Sequential substitutions in a nanobody directed at a PqqD family protein

Target, a PqqD family protein from Alphaproteobacteria (possibly one domain of a longer chain): MTAESNETNGAAPSGKLTISENALLEDMGDEAVILNINNERYYGLDRNGINFWTWLKEEGDVDKALARAVAAYDNVDADTLKKDLGVFVVELNNAGLLTFHEADS
Starting binder, a nanobody (VHH) of 121 residues: DVQLQESGGGSVQAGGSLTLSCTASGLTINIYSMGWYRQAPGKERELIATITDGGSTNYKDSVQGRFIITRDNTGDNTKSTVTLQMNRLKPEDTAVYYCNTSGRFIRSLTWGQGTRVTVSS

Here is the predicted structure of the unmutated complex.
């Protein structure tokens, strides 16, 4: 058991996830609005948030979405992108907009 | 689910003071930013003060020097409280006051009932 197994950044800095099917996103160019139909709350994203959302939704996996982010933001180091994406995932979770999957599935 | 509750509104005469409070509950982690907004009759809602989890504040010019935002996210991390001390109130400060939260990437666009402040001349 390594010393870093419990020191990842937030609830799911890596692994499988699903963006909730009850999260309806309307992309308006430089901004997007998300409605969570389960609790009727609205959220706003800027362009970077839209990119992260899109990559997470298409990949279903945080590490694969990170690879997309690293390729797209070649002027930002990978550790910064990993932290930012990790924060984004936690914020989606707090808003009820994603589901984590167990590692053995 | 995060819930926000504003309180502390009321009626005062010009020159008076009020303290508003907003309690956020249902948190699993600290919220990055909390802020106060207000909406006067017939006007758009406007952001007037923000405070980050590190204590950095920002104020709209119309309230700078008169309003003080403070934040307490000590104790368990399922609750966080922000206050707005409003001094030297003017009739133009009359509005419904709302709090809301923002992460680093996701802004809340859902509003509560707010707390009404009426300042008579």
């Amino acid at each position: 058991m390594t010393a870093e197994s419990n020191e990842t950044n937030g609830a799911a800095p890596s692994g499988k996830l699903t963006i909730s099917e009850n999260a309806l996103l309307e992309d308006m160019g430089d901004e997007a609005v998300i409605l969570n139909i389960n609790n009727e709350r609205y959220y706003g994203l800027d362009r970077n948030g839209i990119n992260f959302w899109t990559w997470l939704k298409e990949e279903g996996d945080v590490d694969k979405a990170l690879a997309r982010a690293v390729a797209a933001y070649d002027n930002v180091d990978a550790d910064t992108l990993k932290k930012d994406l990790g924060v984004f995932v936690v914020e989606l979770n707090n808003a009820g907009l994603l589901t984590f999957h167990e590692a053995d599935s | 689910d995060v819930q926000l509750q504003e309180s502390g509104g009321g009626s005062v005469q010009a020159g008076g003071s009020l303290t508003l409070s907003c309690t956020a509950s249902g948190l699993t982690i600290n919220i990055y930013s909390m802020g106060w907004y207000r909406q006067a009759p017939g006007k758009e809602r406007e952001l007037i003060a923000t405070i980050t989890d590190g204590g950095s504040t920002n104020y709209k010019d119309s309230v700078q020097g008169r309003f003080i935002i403070t934040r307490d996210n000590t104790g368990d991390n399922t609750k966080s409280t922000v206050t707005l001390q409003m001094n030297r109130l003017k009739p133009e400060d009359t509005a419904v006051y709302y709090c809301n939260t923002s992460g680093r990437f996701i802004r809340s666009l859902t509003w509560g009932q707010g707390t009404r402040v009426t300042v008579s001349s």

All structures described here, and all statements about which variant binds better, come from computation; none has been measured at the bench. Residues of both chains are numbered sequentially from the first residue shown, so the nanobody numbers follow no antibody scheme.

The site on the target combines a helix, from Asp84 to Ala95, with a strand running from Glu40 to Leu45, and Val33 on a neighboring strand. Its surface is mixed. Val87, Phe88, Leu45 and the rings of Tyr42 and Tyr43 offer hydrophobic and aromatic contact, while Asp84 and Glu91 carry negative charge, Arg41 carries positive charge, and Asn93 and Asn94 are polar. In the starting model the binder's third loop (CDR3) does most of the work. Phe105 and Ile106 lie against the helix, and Arg107, Leu109 and Thr110 run beside the strand, where Arg107 and Leu109 form backbone-to-backbone hydrogen bonds with target Gly44 and Tyr42. Each round below is built on the current lead, which is the best design found up to that point.

The first round makes one substitution in the binder's first loop (CDR1), Ile31Tyr. Ile31 has no lasting contact with the target. The binder is altered by this substitution, and its predicted grip on the target is kept about as it was, so the starting design remains the current lead. Tyr31 only grazes target Asn94, and a contact that light plausibly adds little.

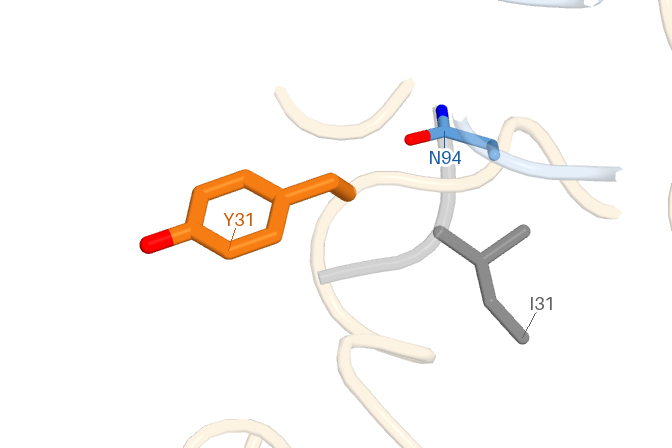
Close-up of Ile31Tyr beside target Asn94, with the old side chain in gray, the new one in orange and the target in blue. Throughout, dashed lines are the polar contacts of just the one model drawn; the text counts only contacts that most of the models share.

The next round combines Ile29Ser in CDR1 with Gly103Tyr and Phe105Tyr in CDR3. Ile29 lightly meets target Asn94, Gly103 lightly meets Glu91, and Phe105 rests against Phe52, Asp84, Val87 and Phe88. Swap in all three and the binder ends up, by prediction, a stronger one; the trio is carried forward. Tyr103 now lies against Glu91 and Asn94. Tyr105 keeps its contact with Val87 and Phe88 and gains a hydrogen bond to Asp84. The binder also shifts, Asn100 gains a hydrogen bond to Arg41, and Arg104 loses Val87. The added tyrosines, both aromatic and polar, probably suit this mixed surface, but the round cannot divide the credit among the three changes.

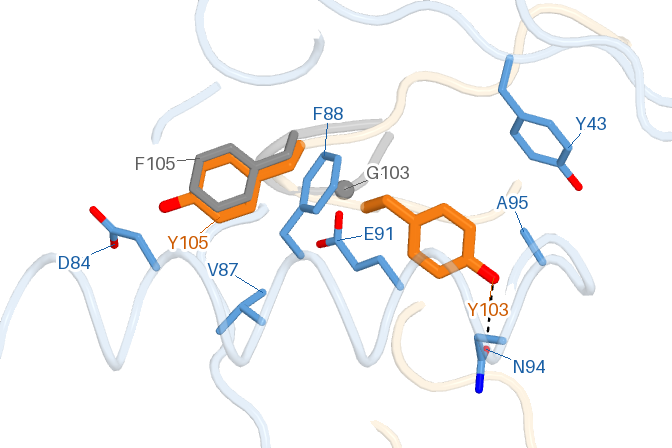
Close-up of Gly103Tyr and Phe105Tyr, with target residues including Asp84, Val87, Phe88, Glu91 and Asn94.

Three neighbors in CDR3 change next: Tyr105Phe, Ile106Leu and Arg107Ile. Tyr105 has the contacts just described, Ile106 sits among Tyr43, Leu45, Phe88, Glu91 and Leu92, and Arg107 pairs its charge with Glu31 while bonding through its backbone to Gly44. For this variant, predicted affinity relative to the current lead stays about level, and the lead is retained. Phe105 loses the hydrogen bond to Asp84 but keeps the helix contacts. Leu106 gives up Leu45 and Phe88 and reaches Leu97. Ile107 loses the salt bridge yet keeps the backbone bond to Gly44. The hydrophobic contact that survives may be enough to offset the lost polar contacts.

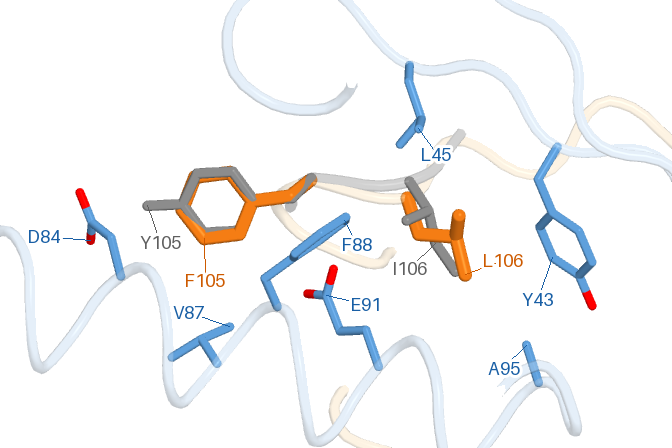
Close-up of Tyr105Phe and Ile106Leu, with target residues including Tyr43, Leu45, Asp84, Val87, Phe88 and Glu91.

Tyr32Ile in CDR1 and Arg104Lys in CDR3 are introduced together. Both original residues meet the target through their backbones, Tyr32 by a hydrogen bond to Asn94 and Arg104 by one to Glu91. Put simply, the pair is predicted to make this binder stick to the target more tightly, and both substitutions are carried forward. Ile32 now lays its side chain against Asn94, and Lys104 keeps the backbone bond to Glu91. Lysine also preserves the positive charge of arginine, which may help beside an acidic residue, though the contacts explain the gain only in part and do not separate the two changes.

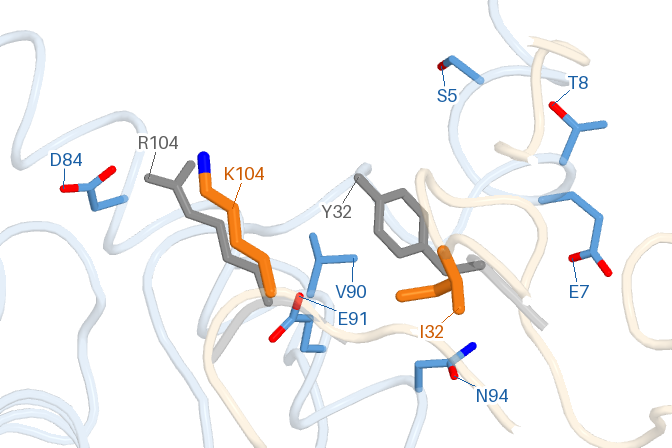
Close-up of Tyr32Ile and Arg104Lys, with target residues including Val90, Glu91 and Asn94.

Tyr105Val and Leu109Trp follow. Tyr105 lies on the helix at Asp84, Val87, Phe88 and Glu91, and Leu109 fills a place between Val33, Tyr42, Tyr43 and Gly44. If both are introduced into the binder, binding to the target is expected to weaken greatly, so the current lead stands. The model no longer places the binder reliably, and no new contacts can be read from it. Valine lacks the aromatic ring of tyrosine and tryptophan is much bulkier than leucine; either could be responsible.

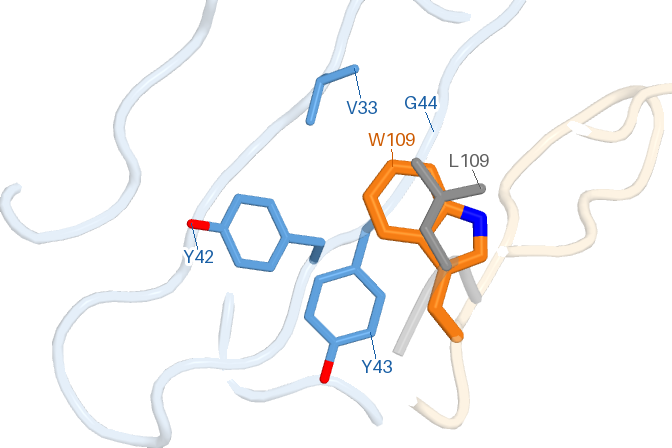
Close-up of Leu109Trp with target Val33, Tyr42, Tyr43 and Gly44.

Another triple substitution brings Thr28Gln, Tyr103Gln and Ser108Met. Thr28 lightly meets Asn93 and Asn94. Tyr103 lies against Tyr43, Glu91 and Asn94, with a hydrogen bond to Asn94, and Ser108 rests on Tyr43. The binder bearing these three is predicted to stick to the target worse than the current lead, and is dropped. It settles in a different position, where Gln28 has no lasting contact, Gln103 only brushes Asp46, and Met108 touches Arg41 and Tyr43. Glutamine cannot supply the aromatic surface of Tyr103, a likely part of the loss, although the three effects are not isolated.

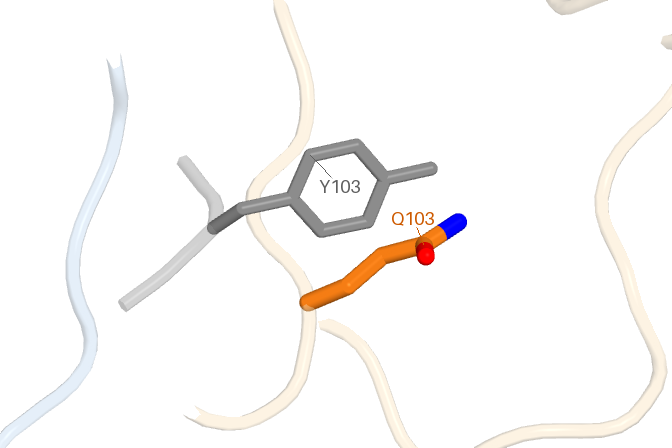
Close-up of Tyr103Gln, with the old binder laid onto the new model and no target residue near enough to be drawn.

The following round joins Gly26Ile, Thr28Ser and Leu109Ile. Gly26 makes no steady contact, Thr28 lightly meets Asn93 and Asn94, and Leu109 sits among Val33, Tyr42, Tyr43 and Gly44. The binder is altered by all three, and its computed grip on the target is thereby greatly loosened; the lead is unchanged. Ile109 keeps its backbone bond to Tyr42 and most of its neighbors, losing only Gly44, while Ser28 still grazes Asn94. Such small differences do not account for so large a drop.

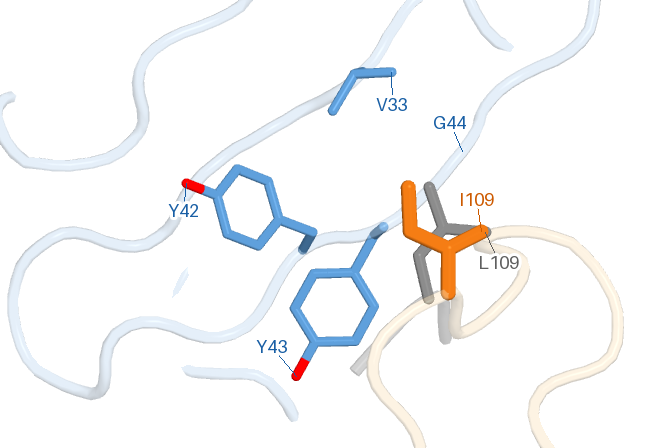
Close-up of Leu109Ile with target Val33, Tyr42, Tyr43 and Gly44.

Ser108Tyr is tested alone. Ser108 is a small CDR3 residue resting on target Tyr43. Swap in the tyrosine and the binder ends up, by prediction, a far weaker one, so serine is kept. Tyr108 in fact gains contact with Arg41, including a hydrogen bond, and still meets Tyr43, but the binder's Tyr103 loses its own contact with Tyr43. The much larger side chain probably disturbs its surroundings more than its new contacts repay.

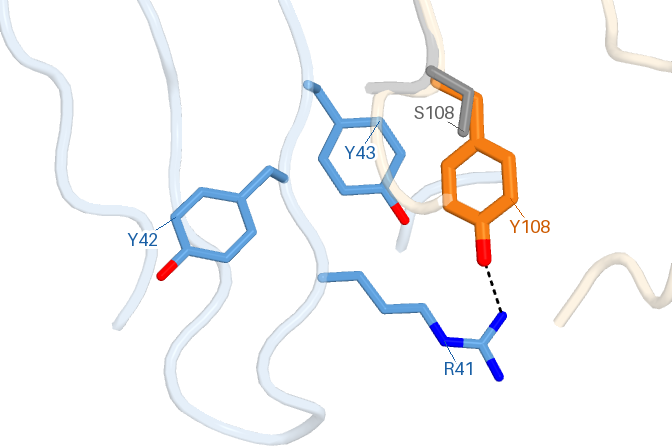
Close-up of Ser108Tyr with target Arg41, Tyr42 and Tyr43.

Ser29Val is also a single change, at a CDR1 position without lasting target contact in the current lead. For the Ser29Val variant, predicted affinity falls relative to the lead, and serine stays. Val29 makes no contact either, but Tyr103 loses its hydrogen bond to target Asn94. The effect therefore appears indirect, and may reflect the exchange of a polar side chain for a nonpolar one.

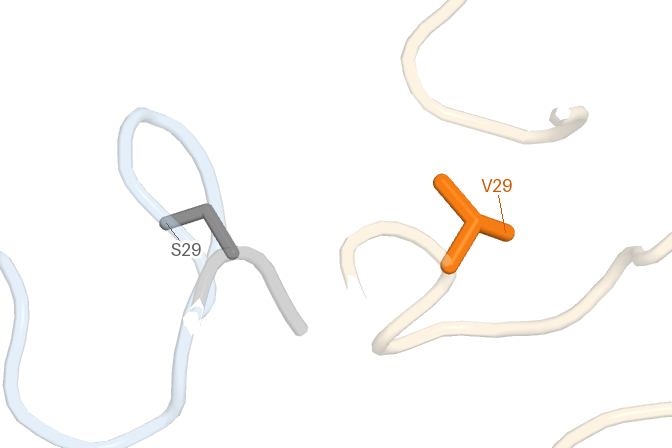
Close-up of Ser29Val, with the old binder laid onto the new model and no target residue near enough to be drawn.

Leu27Ile and Thr110Tyr are then paired. Leu27 has no steady contact; Thr110, near the end of CDR3, lies against Arg41 and hydrogen-bonds through its side chain to the backbone of Tyr42. Put simply, the pair is predicted to make this binder stick to the target much less tightly, and neither is kept. The binder shifts, and Tyr110 retains Arg41 but loses the bond to Tyr42. The bulk of tyrosine is a plausible cause, with the contribution of Leu27Ile unknown.

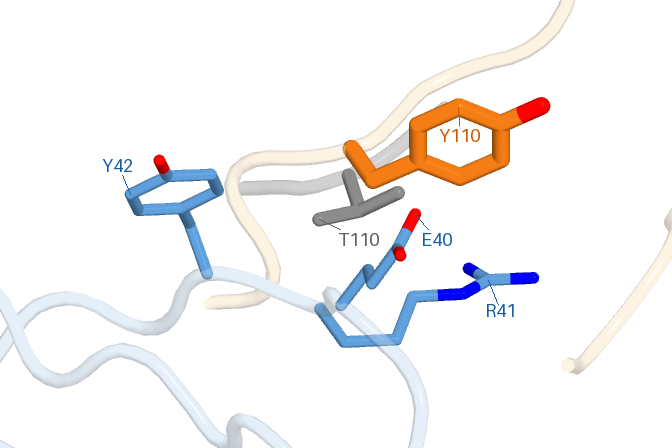
Close-up of Thr110Tyr with target Glu40, Arg41 and Tyr42.

Ser108Lys returns to the serine that rests on Tyr43. If it is introduced into the binder, binding to the target is expected to weaken greatly; the lead keeps its serine. Lys108 still meets Tyr43 but lies close to target Arg41, and the binder adopts a different position. Repulsion between two positive charges is the likely reason.

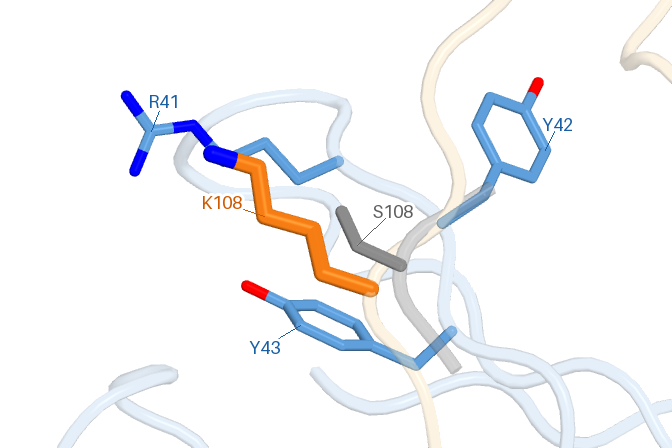
Close-up of Ser108Lys with target Arg41, Tyr42 and Tyr43.

Lys104Leu and Thr110Arg come next. Lys104 bonds through its backbone to Glu91, and Thr110 has its contacts with Arg41 and Tyr42. The binder bearing both is predicted to stick to the target far worse than the current lead, and is set aside. The model gives no dependable placement, so new contacts cannot be described. Arginine at 110 would bring a second positive charge toward Arg41, which may contribute, but the loss cannot be assigned to one substitution.

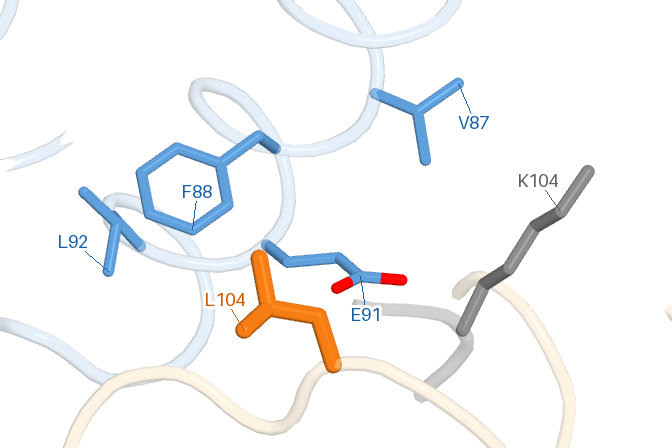
Close-up of Lys104Leu, laid onto the earlier design's model, with target Val87, Phe88, Glu91 and Leu92.

Tyr103Glu tests by itself the residue that meets Tyr43, Glu91 and Asn94. The binder is altered by this one substitution, and its modelled grip on the target is thereby loosened; Tyr103 is retained. The binder shifts and Glu103 has no steady contact. A negative side chain facing the negative Glu91 is poorly matched, and the aromatic ring is gone as well.

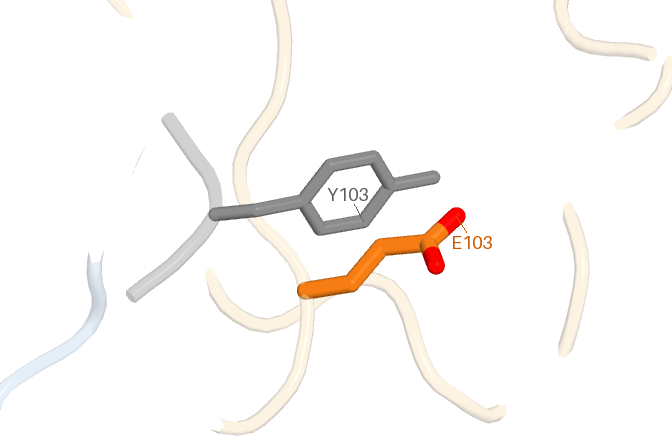
Close-up of Tyr103Glu, with the old binder laid onto the new model and no target residue near enough to be drawn.

Leu109Arg places a charge where leucine meets Val33, Tyr42, Tyr43 and Gly44. Swap in the arginine and the binder ends up, by prediction, a weaker one, so leucine remains. Arg109 forms a salt bridge with Glu31 and keeps the backbone bond to Tyr42, but it gives up Val33 and Tyr43. The new ion pair apparently does not repay the lost hydrophobic contact.

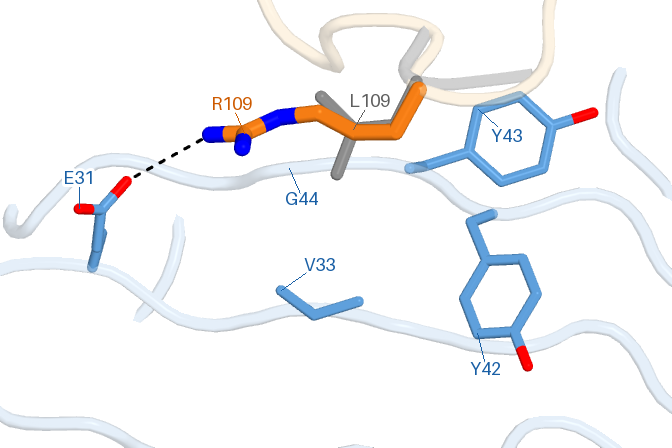
Close-up of Leu109Arg with target Glu31, Val33, Tyr42, Tyr43 and Gly44.

Tyr103Lys and Tyr105His replace both CDR3 tyrosines that lie along the helix, the first at Glu91 and Asn94, the second at Asp84, Val87, Phe88 and Glu91. For this double variant, predicted affinity relative to the current lead falls sharply, and both tyrosines stay. No reliable placement emerges. Lysine has the opposite charge to Glu91, yet that does not rescue the pair, perhaps because so much aromatic surface is lost at once.

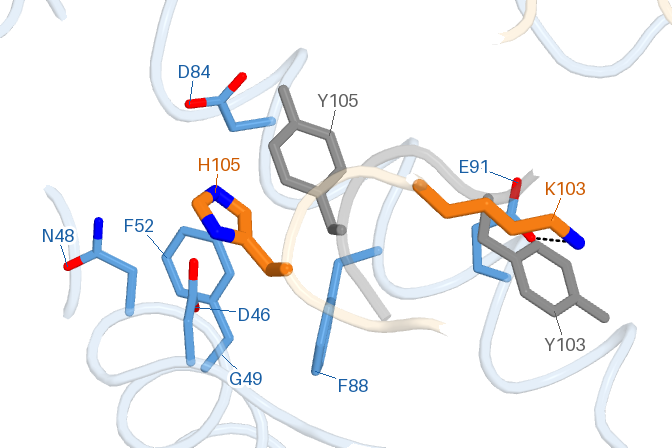
Close-up of Tyr103Lys and Tyr105His, with target residues including Asp46, Phe52, Asp84, Phe88 and Glu91.

Ser108Asn is a single, modest change at the position resting on Tyr43. Put simply, it is predicted to make this binder stick to the target more tightly, and asparagine is carried forward. Asn108 lightly meets Arg41, Tyr42 and Tyr43, and the neighboring Thr110 gains a backbone-to-backbone hydrogen bond with Tyr42. A side chain that is compact, polar and uncharged seems to fit beside Arg41.

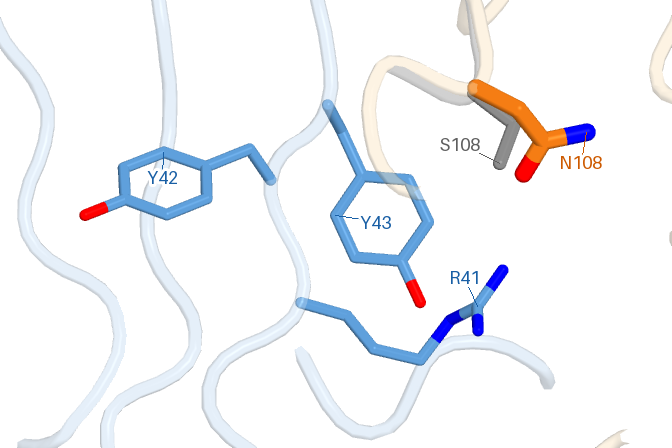
Close-up of Ser108Asn with target Arg41, Tyr42 and Tyr43.

Leu27Asn and Thr110Gln are applied to this new lead. Leu27 now grazes Asn94. Thr110 bonds through its backbone to Arg41 and Tyr42, and through its side chain to the backbone of Tyr42. If both are introduced into the binder, binding to the target is expected to weaken greatly, and neither is kept. Gln110 does bond through its side chain to the backbones of Glu40 and Tyr42, but the backbone bonds made by Thr110 are gone. Elsewhere Tyr103 loses its bond to Asn94, Asp1 loses Asn39 and Ile106 loses Phe88. The longer side chain may disturb the strand contacts, though Leu27Asn could share the blame.

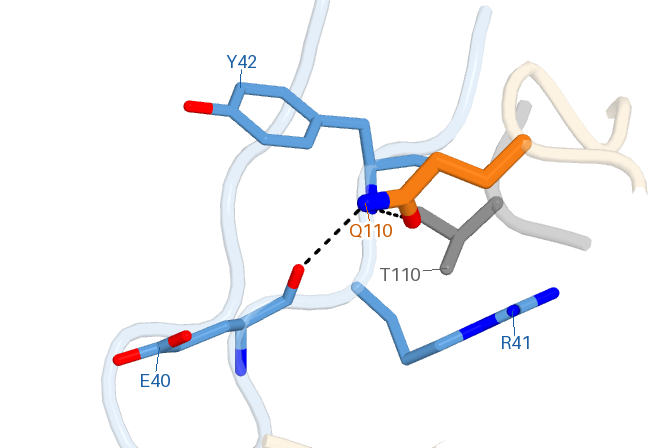
Close-up of Thr110Gln with target Glu40, Arg41 and Tyr42.

Ser33Arg and Asn108Val follow. Ser33 has no steady contact, and Asn108 lightly meets Arg41, Tyr42 and Tyr43. The binder bearing both is predicted to stick to the target worse than the current lead, which is retained. Arg33 touches nothing lastingly, Val108 rests only on Tyr43, and Thr110 loses its backbone bonds to Arg41 and Tyr42. Nonpolar valine is probably a poorer neighbor for Arg41, but the two changes are not separated.

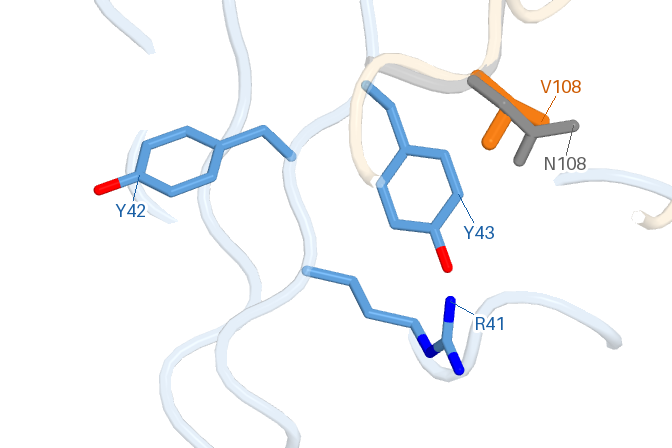
Close-up of Asn108Val with target Arg41, Tyr42 and Tyr43.

Leu27Met, Ser29Glu and Arg107Phe are combined in a further round. Leu27 grazes Asn94, Ser29 bonds to Asn94 through its backbone, and Arg107 lies against Gly44 with a backbone bond to it. The binder is altered by all three, and its predicted grip on the target is thereby greatly loosened; none is carried forward. Phe107 keeps Gly44 and adds Leu45 and Asp46, but Met27 and Glu29 have no steady contact, and Thr110 again loses its backbone bonds to Arg41 and Tyr42. The extra aromatic contact does not compensate, and the cause cannot be pinned to one residue.

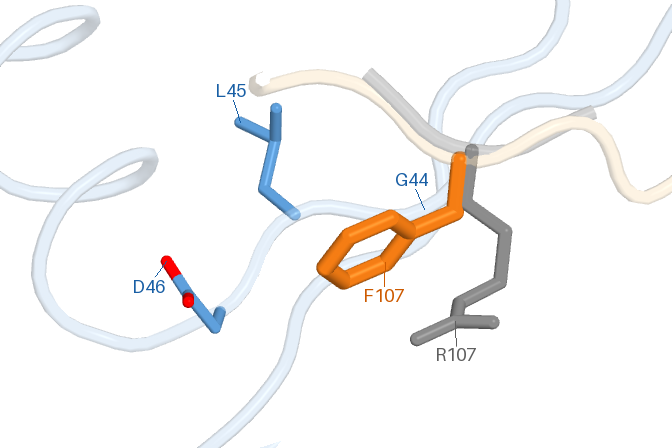
Close-up of Arg107Phe with target Gly44, Leu45 and Asp46.

The best design overall is therefore the lead established by Ser108Asn. It differs from the starting binder by Ile29Ser, Tyr32Ile, Gly103Tyr, Arg104Lys, Phe105Tyr and Ser108Asn, and is predicted to bind far more strongly.

Best design: DVQLQESGGGSVQAGGSLTLSCTASGLTSNIISMGWYRQAPGKERELIATITDGGSTNYKDSVQGRFIITRDNTGDNTKSTVTLQMNRLKPEDTAVYYCNTSYKYIRNLTWGQGTRVTVSS

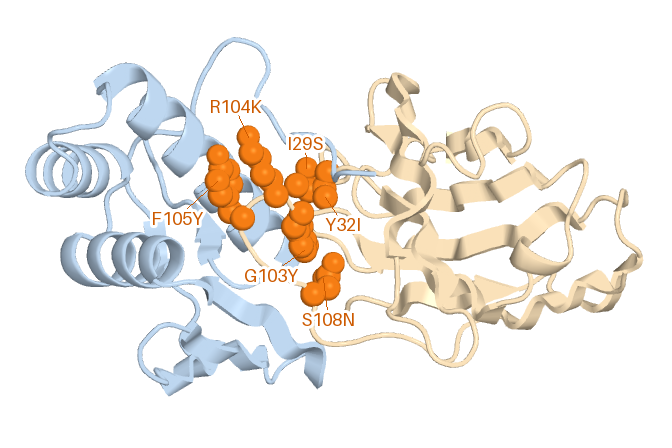
The whole final complex, with the target in pale blue, the binder in pale orange and the side chains that differ from the start as orange spheres.

Taken together, the predictions favor a binder that lays CDR3 across both the helix and the strand of this target. Along the helix they favor tyrosine at 103, where glutamate alone is worse and glutamine and lysine fail in combinations. At 105 they favor an aromatic residue: tyrosine reaches Asp84 as well as Val87 and Phe88, phenylalanine is tolerated in a combination, and valine and histidine appear only in variants that fall far behind. Position 106 calls for a hydrophobic side chain, with isoleucine and leucine apparently interchangeable. Along the strand, leucine at 109 suits Val33 and the two tyrosines; arginine alone is worse, and isoleucine and tryptophan occur only in poor combinations. Position 108, beside Arg41, favors a compact, uncharged polar residue, asparagine over serine, and disfavors lysine and tyrosine. Threonine at 110 is best left alone, since tyrosine, arginine and glutamine all accompany large losses, though never as single changes. In CDR1, serine is preferred to valine at 29, even without a strong side-chain contact, while 31 appears permissive. The main things to avoid are positive charge added near Arg41, negative charge set against Glu91, and bulk forced in beside the strand. A new contact is no guarantee of a gain, as Ser108Tyr and Leu109Arg both show in these models.